# Tuning a minibinder against adenine phosphoribosyltransferase

The starting design is an 80-residue minibinder that rests its third and fourth helices against a lysine-rich, largely helical patch of adenine phosphoribosyltransferase. All structures and outcomes here are computational predictions, presumably reasonable but not measured.

Target: MEYEYYNQFINKKTKGRYDVTPIFENPEVFSNLLNDLIAPFKDANFDKIAGLDALGFVIGGALAQKMNKGFICIRKGGKLPGINDTVLKTSSFVDYTNTSKSFEINKSSIKKGEKILLVDEWIETGAQMKAAVKLIKELGGKIIGISSLCSHKNKQTEILFNKYNLKAIRIIDEM

Starting binder: MPKTLEDLMNLSEEEFINFFAELYGDELDEEDLRYAAALVKGMEKGEAEAKEKFQIFIDFELSDDPDSEALQYFKRLVDQ

Co-folded model of the target and the binder:
Amino acid sequence: MEYEYYNQFINKKTKGRYDVTPIFENPEVFSNLLNDLIAPFKDANFDKIAGLDALGFVIGGALAQKMNKGFICIRKGGKLPGINDTVLKTSSFVDYTNTSKSFEINKSSIKKGEKILLVDEWIETGAQMKAAVKLIKELGGKIIGISSLCSHKNKQTEILFNKYNLKAIRIIDEM
Amino acid sequence: MPKTLEDLMNLSEEEFINFFAELYGDELDEEDLRYAAALVKGMEKGEAEAKEKFQIFIDFELSDDPDSEALQYFKRLVDQ
């Protein structure tokens, strides 16, 4: 499906970012989204799917089940309940809301050398996705690609396209 | 110690990988080192965008480790 198919379901009567959640409410639309998100990686060999808090969990969890793969939650800082230094956390970063954020992952989620497909619905500045990349690499994971419904392409996100094989149904070119 | 971007471009791929690994290798895995080396060799071969992609890679690593003398060294060379 082309982006225009998904765009008709996106709620734009919002403050700030658009609301993509209507895509998840229709089983045919959601199934089409999952098929389009995996299509660039259909021949790729990977072990697990990781998604970013919160809508990356919806997309990534459904895709992981569809692909019969494990799913890794990359949680907003402070939300994983782990103890005894079992949680790896990023340093703070500023996201698209101009608010300081951090992400966390369980240290046990990734074995060294495991191949990971990252997913999220929308990548604007790339700050959150870059933090996720760092967490996975710190645990010895190999990022085979990144899949999203929409991504901005700019100076901040170019590394995600160039090194981490970002594929998006829509690319907003701001170069 | 290479003093110019051209000096870096004159290293073989393996020489560059070993040099970068000695300066900063504890922070980069083998795939990162090979990615960087391929870009430097791309610059030597005149491949379009190779220099810009290398700048982007160095800037990405610097964003997470801004006090790295190794990364600052590479940034100074590529930005000349």
């Amino acid at each position: 499906m082309e982006y225009e198919y998904y765009n008709q379901f996106i709620n734009k009567k919002t403050k700030g970012r658009y609301d993509v959640t209507p895509i998840f409410e229709n089983p045919e639309v959601f199934s089409n989204l999952l098929n389009d998100l995996i299509a660039p990686f259909k021949d790729a060999n990977f072990d697990k799917i990781a998604g970013l808090d919160a809508l990356g969990f919806v997309i990534g969890g459904a895709l992981a089940q569809k692909m019969n793969k494990g799913f890794i939650c990359i949680r907003k800082g402070g939300k994983l309940p782990g103890i005894n230094d079992t949680v790896l956390k990023t340093s703070s970063f500023v996201d698209y809301t101009n608010t300081s954020k951090s992400f966390e992952i369980n240290k046990s989620s990734i074995k060294k050398g495991e191949k990971i497909l990252l997913v999220d619905e929308w990548i604007e500045t790339g700050a959150q996705m870059k933090a996720a990349v760092k967490l996975i690499k710190e645990l010895g994971g190999k990022i085979i690609g990144i899949s999203s419904l929409c991504s901005h392409k700019n100076k901040q996100t170019e590394i995600l396209f160039n090194k981490y094989n970002l594929k998006a149904i829509r690319i907003i070119d701001e170069m | 110690m290479p003093k110019t971007l051209e000096d870096l471009m004159n290293l073989s791929e393996e020489e560059f990988i070993n040099f970068f690994a000695e300066l900063y290798g504890d922070e980069l895995d083998e795939e990162d080192l090979r990615y960087a080396a391929a870009l430097v060799k791309g610059m030597e071969k005149g491949e379009a965008e190779a220099k810009e992609k290398f700048q982007i890679f160095i800037d990405f690593e610097l964003s997470d480790d801004p006090d790295s003398e190794a990364l600052q060294y590479f940034k100074r060379l590529v930005d000349q």

The binder's Ile56, Phe57 and Phe60 gather around target Ile159, while its Asp29, Asp32, Glu61 and Asp64 form salt bridges with target lysines.

Each variant is built on and compared with the template, the best design so far, and only improvements carry forward. Substitutions are always in the binder, and residues numbered above 80 belong to the target.

## 1. p.Glu52Lys + p.Phe60Leu + p.Glu61Lys

Binder Glu52 lies near the like-charged target Glu158, Phe60 touches Lys130, Ile159 and Tyr164, and Glu61 pairs with Lys137. Our model estimates that these substitutions greatly diminish binding. No reliable pose emerges, and the added lysines may be repelled by the target's own.

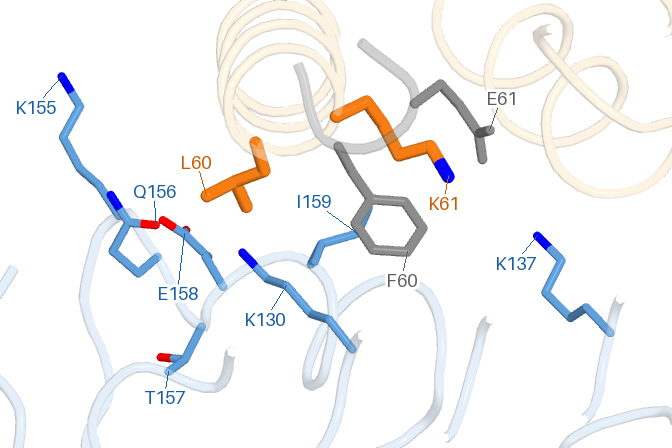
Substitutions p.Phe60Leu + p.Glu61Lys near target Lys130, Lys137 and Ile159, with old side chains gray, new ones orange and target residues blue. Throughout, dashed lines are the polar contacts of just the one model drawn; the text follows the consensus of the predictions, so the two can differ.

## 2. p.Asp29Tyr + p.Asp32Met + p.Phe57Ile

Loop residue Asp29 pairs with target Lys142, Asp32 in helix 3 bridges Lys137 and Lys163, and Phe57 touches Ile159 and Lys163. Introducing this set sharply decreases predicted affinity. The binder's placement becomes uncertain, plausibly because two acidic anchors disappear.

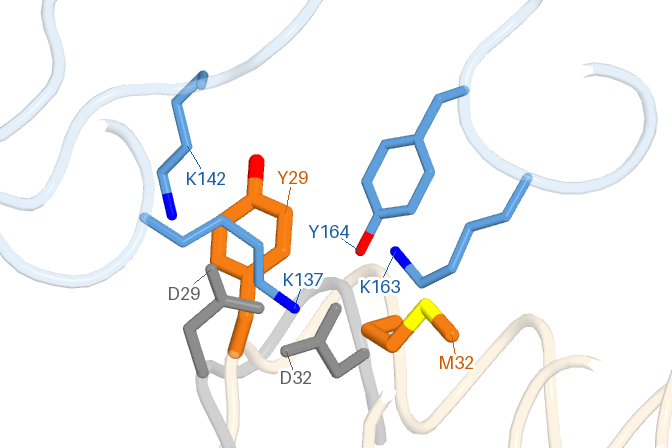
Substitutions p.Asp29Tyr + p.Asp32Met, overlaid on the template's pose near target Lys137, Lys142 and Lys163.

## 3. p.Asp32Asn + p.Glu52His + p.Phe57Leu

This variant alters Asp32 between its two target lysines, Glu52 beside Glu158, and Phe57 against Ile159 and Lys163. The predicted call is reduced binding. No dependable contacts can be read, though asparagine's lack of charge may contribute.

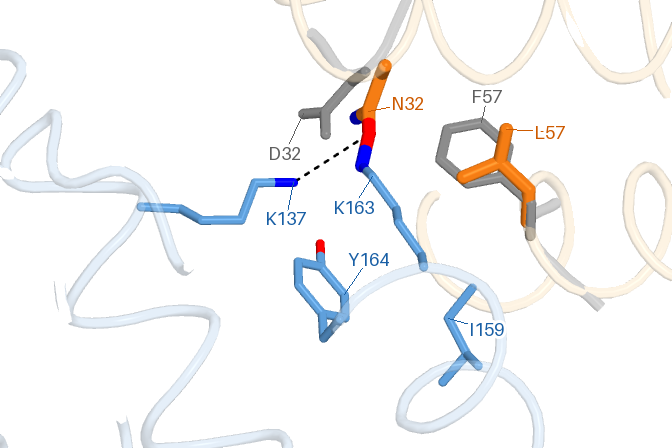
Substitutions p.Asp32Asn + p.Phe57Leu near target Lys137, Ile159 and Lys163.

## 4. p.Met9Ser + p.Asn10Lys + p.Lys53Tyr

Met9 and Asn10 in helix 1 make no lasting target contact, while Lys53 in helix 4 leans on target Asn162. The model estimates a large boost in binding, and this variant becomes the template.

Tyr53 lies against target Glu158, and binder Glu52 no longer crowds that acid. Phe60 gains target Val133, and Glu61 reaches Lys163 and Tyr164. Replacing a positive charge with a ring may settle helix 4 on this basic surface, although the three substitutions are not tested separately.

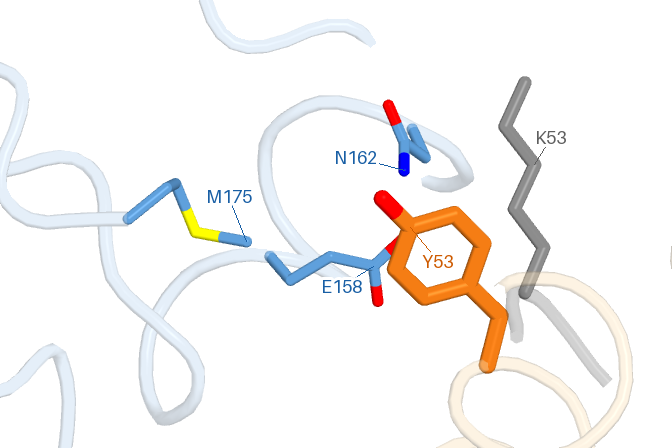
Substitution p.Lys53Tyr near target Glu158, Asn162 and Met175.

## 5. p.Asp64Ser

Asp64, in the loop after helix 4, forms a salt bridge with target Lys134. Introducing serine greatly decreases predicted affinity. The model finds no convincing pose, suggesting that this charge pair secures the end of the helix.

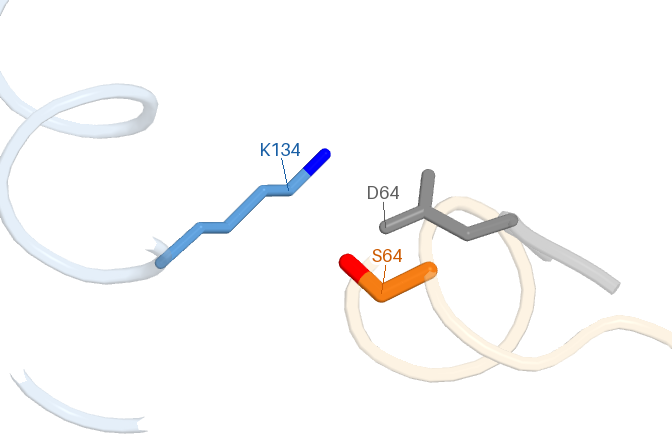
Substitution p.Asp64Ser beside target Lys134.

## 6. p.Asp32Gln

Asp32 pairs with both target Lys137 and Lys163. For glutamine, the prediction is much weaker binding. The pose is unresolved, but this lone substitution suggests that a longer, neutral amide cannot replace the carboxylate.

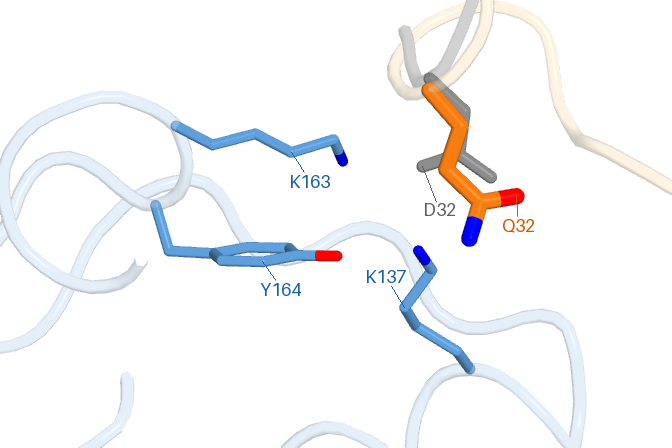
Substitution p.Asp32Gln, overlaid on the template's pose near target Lys137, Lys163 and Tyr164.

## 7. p.Tyr35Glu + p.Glu52Asp + p.Phe57Tyr

Tyr35 in helix 3 rests on target Asn162 and Lys163, Glu52 now pairs with Lys155, and Phe57 touches Ile159 and Lys163. Our model estimates severely diminished binding. It cannot place the binder confidently, so lost packing at 35, shorter reach at 52 and an extra hydroxyl at 57 all remain possible causes.

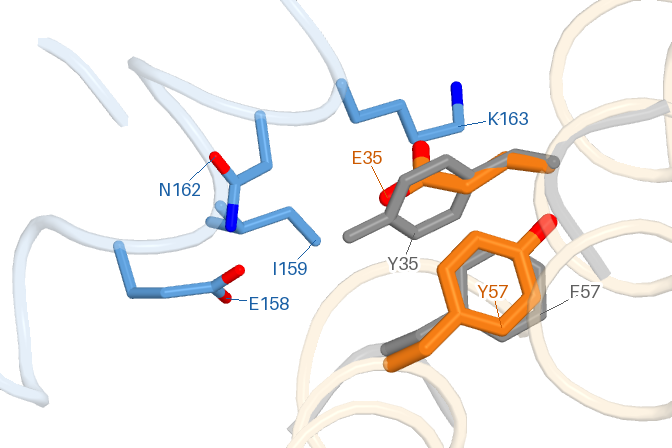
Substitutions p.Tyr35Glu + p.Phe57Tyr, overlaid on the template's pose near target Ile159, Asn162 and Lys163.

## 8. p.Tyr53Arg

Tyr53 lies against target Glu158. Introducing arginine decreases predicted affinity. Arg53 touches target Asn162, as the original lysine did, and binder Glu61 loses its bridge to Lys163. A ring appears to suit this position better than a flexible cation.

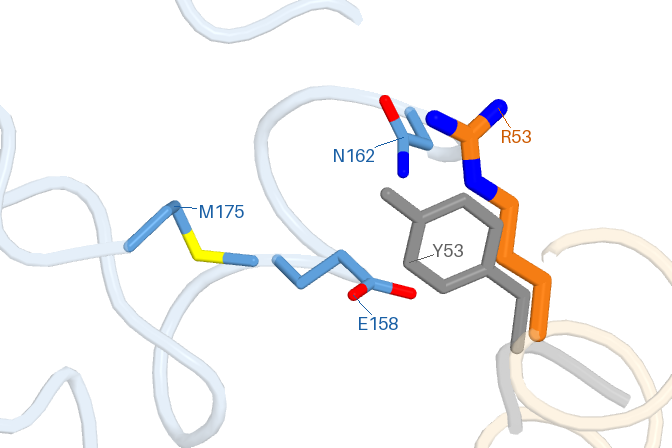
Substitution p.Tyr53Arg near target Glu158, Asn162 and Met175.

## 9. p.Asp32Ser + p.Ile56Tyr + p.Asp64Thr

The two aspartates hold target Lys137, Lys163 and Lys134, while Ile56 only grazes Lys155, Glu158 and Ile159. The predicted call is greatly reduced binding. Ser32 hydrogen-bonds to target Lys163, Tyr56 to Lys130 and Thr64 to Lys137, but these neutral contacts probably cannot repay the lost salt bridges.

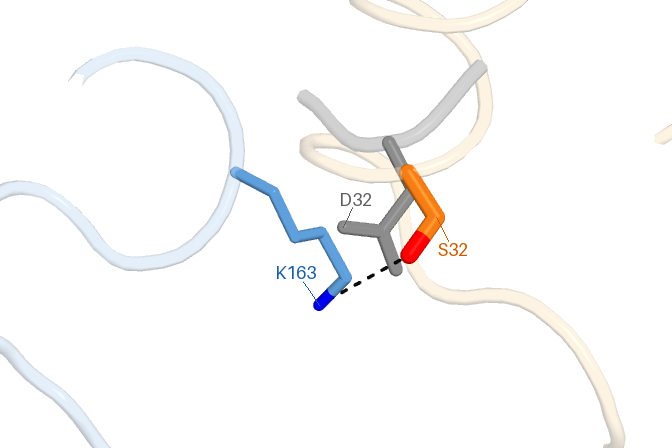
Substitution p.Asp32Ser beside target Lys163, with the template overlaid on the new pose.

## 10. p.Glu31Asp

Glu31 in helix 3 just brushes target Lys163. The model estimates that aspartate boosts binding, so it joins the template. Asp31 forms a salt bridge with target Lys142, suggesting that the shorter side chain positions the same charge more usefully.

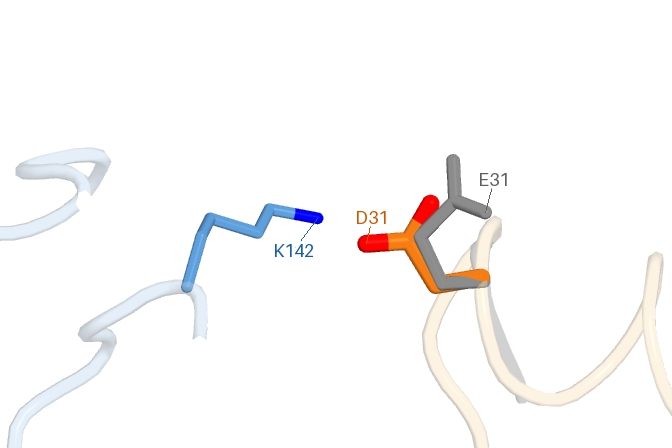
Substitution p.Glu31Asp beside target Lys142.

## 11. p.Asp7Glu + p.Arg34Gln + p.Asp65Lys

These residues, in helix 1, helix 3 and a loop respectively, have no consistent target partners. Introducing the substitutions increases predicted affinity, and all three carry forward.

The new side chains also lack steady partners. Elsewhere, Tyr35 gains target Ile159, Tyr53 and Ile56 gain Lys155, and Phe57 loses its packing. The effect may be indirect, and the contacts do not reveal which substitution matters.

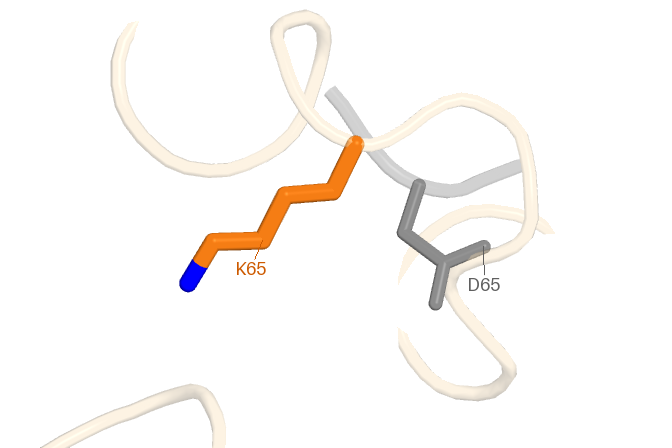
Substitution p.Asp65Lys, with no target residue near enough to draw.

## 12. p.Tyr53Arg

In the current template, Tyr53 touches both target Lys155 and Glu158. The prediction for arginine is weaker binding. Arg53 pairs with Glu158 and touches Asn162, while binder Tyr35 loses its hydrogen bond to Glu158 and its contact with Ile159. The new salt bridge seemingly fails to offset what is displaced.

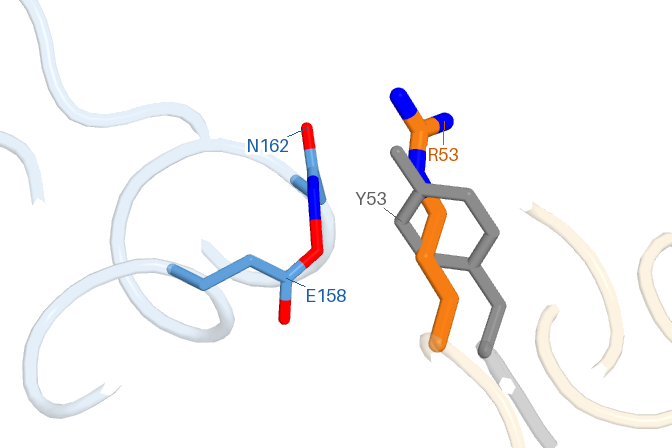
Substitution p.Tyr53Arg near target Glu158 and Asn162, with the template overlaid on the new pose.

## 13. p.Asp32Gln + p.Phe60Leu + p.Asp64Tyr

Asp32 and Asp64 engage their target lysines, and Phe60 spans Lys130, Val133, Lys134, Ile159 and Tyr164. Our model estimates a steep fall in binding. No trustworthy pose results, and removing both acids is the likely cause, given variants 5 and 6.

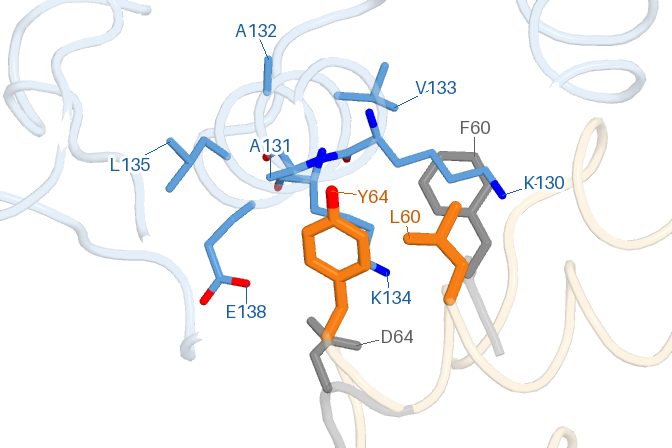
Substitutions p.Phe60Leu + p.Asp64Tyr, overlaid on the template's pose near target Lys130, Val133 and Lys134.

## 14. p.Ser63Glu

Loop residue Ser63 has no stable target contact. Introducing glutamate sharply decreases predicted affinity. Glu63 pairs with target Lys134, but binder Glu52 again approaches Glu158, and Tyr35 loses Glu158 and Ile159. The added attraction may pull the binder out of a better fit.

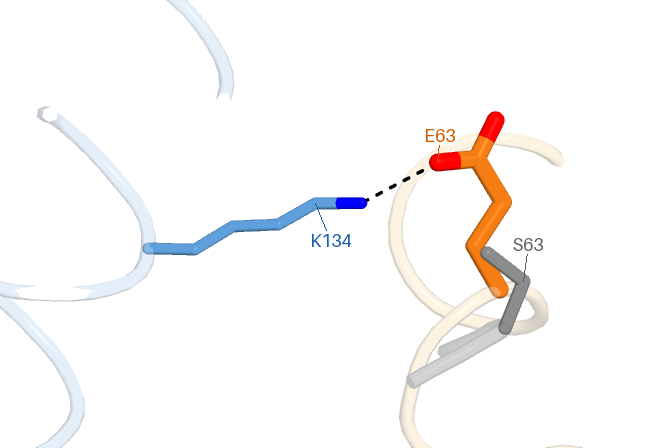
Substitution p.Ser63Glu beside target Lys134.

## 15. p.Phe60Val

Phe60 covers target Lys130, Val133, Lys134, Ile159 and Tyr164. The predicted call for valine is essentially unchanged binding, so the template stays. Val60 keeps Lys130 and Ile159, while binder Asp59 and Ser63 gain hydrogen bonds to Lys134, and Asp64 to Ser91. These may compensate for the smaller side chain.

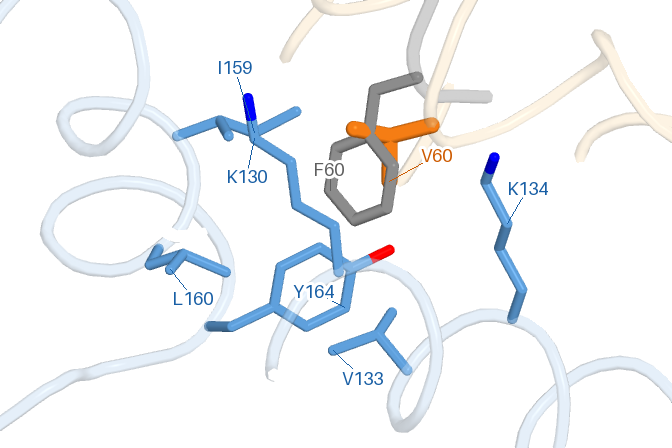
Substitution p.Phe60Val near target Lys130, Val133, Ile159 and Tyr164.

## 16. p.Glu61Asn

Glu61 bridges target Lys137 and Lys163, hydrogen-bonds to Tyr164, and makes a backbone hydrogen bond with Lys134. The model estimates that asparagine greatly diminishes binding. Asn61 holds no steady contact, probably because it is both shorter and uncharged.

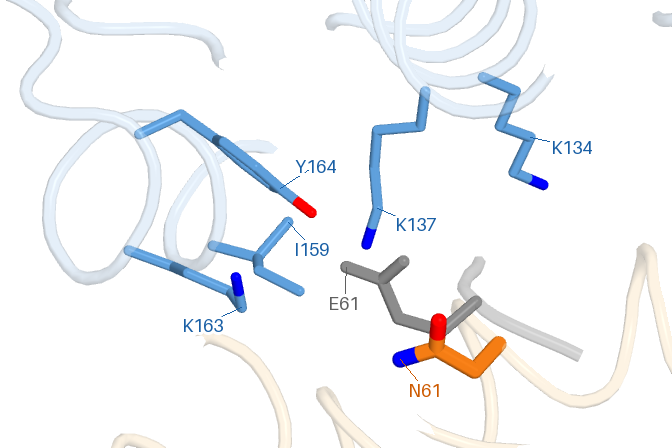
Substitution p.Glu61Asn near target Lys134, Lys137, Lys163 and Tyr164.

## The final design and what the target wants

The best design is variant 11, which also carries the substitutions of variants 4 and 10. It has a confidently modelled interface and is predicted to bind far better than the start.

Final binder: MPKTLEELSKLSEEEFINFFAELYGDELDEDDLQYAAALVKGMEKGEAEAKEYFQIFIDFELSDKPDSEALQYFKRLVDQ

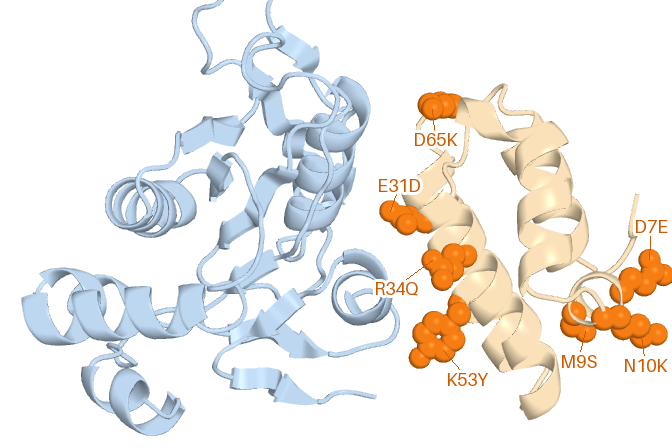
The final complex, with the target pale blue, the binder pale orange and side chains that differ from the start as orange spheres.

Above all, the predictions favor well-placed acids facing the target's lysines: binder Asp32 and Glu61 at Lys137 and Lys163, and Asp64 at Lys134. A single neutral replacement at any of these brings a large predicted loss. Binder Asp29 and Glu52 add bridges to Lys142 and Lys155, though neither is tested alone. Aspartate is favored over glutamate at 31, although its bridge is not among the final design's steady contacts.

For packing, the predictions favor tyrosine at binder position 53, against target Lys155 and Glu158. Binder Tyr35 also appears useful, since several poorer variants disturb its contacts. Position 60 accepts either phenylalanine or the smaller hydrophobic valine, so a broad contact need not be indispensable.

The predictions argue against neutralizing the acidic anchors, placing arginine at 53 or adding glutamate at 63. Even on this lysine-rich surface, a new salt bridge is expected to help only when it preserves the surrounding fit.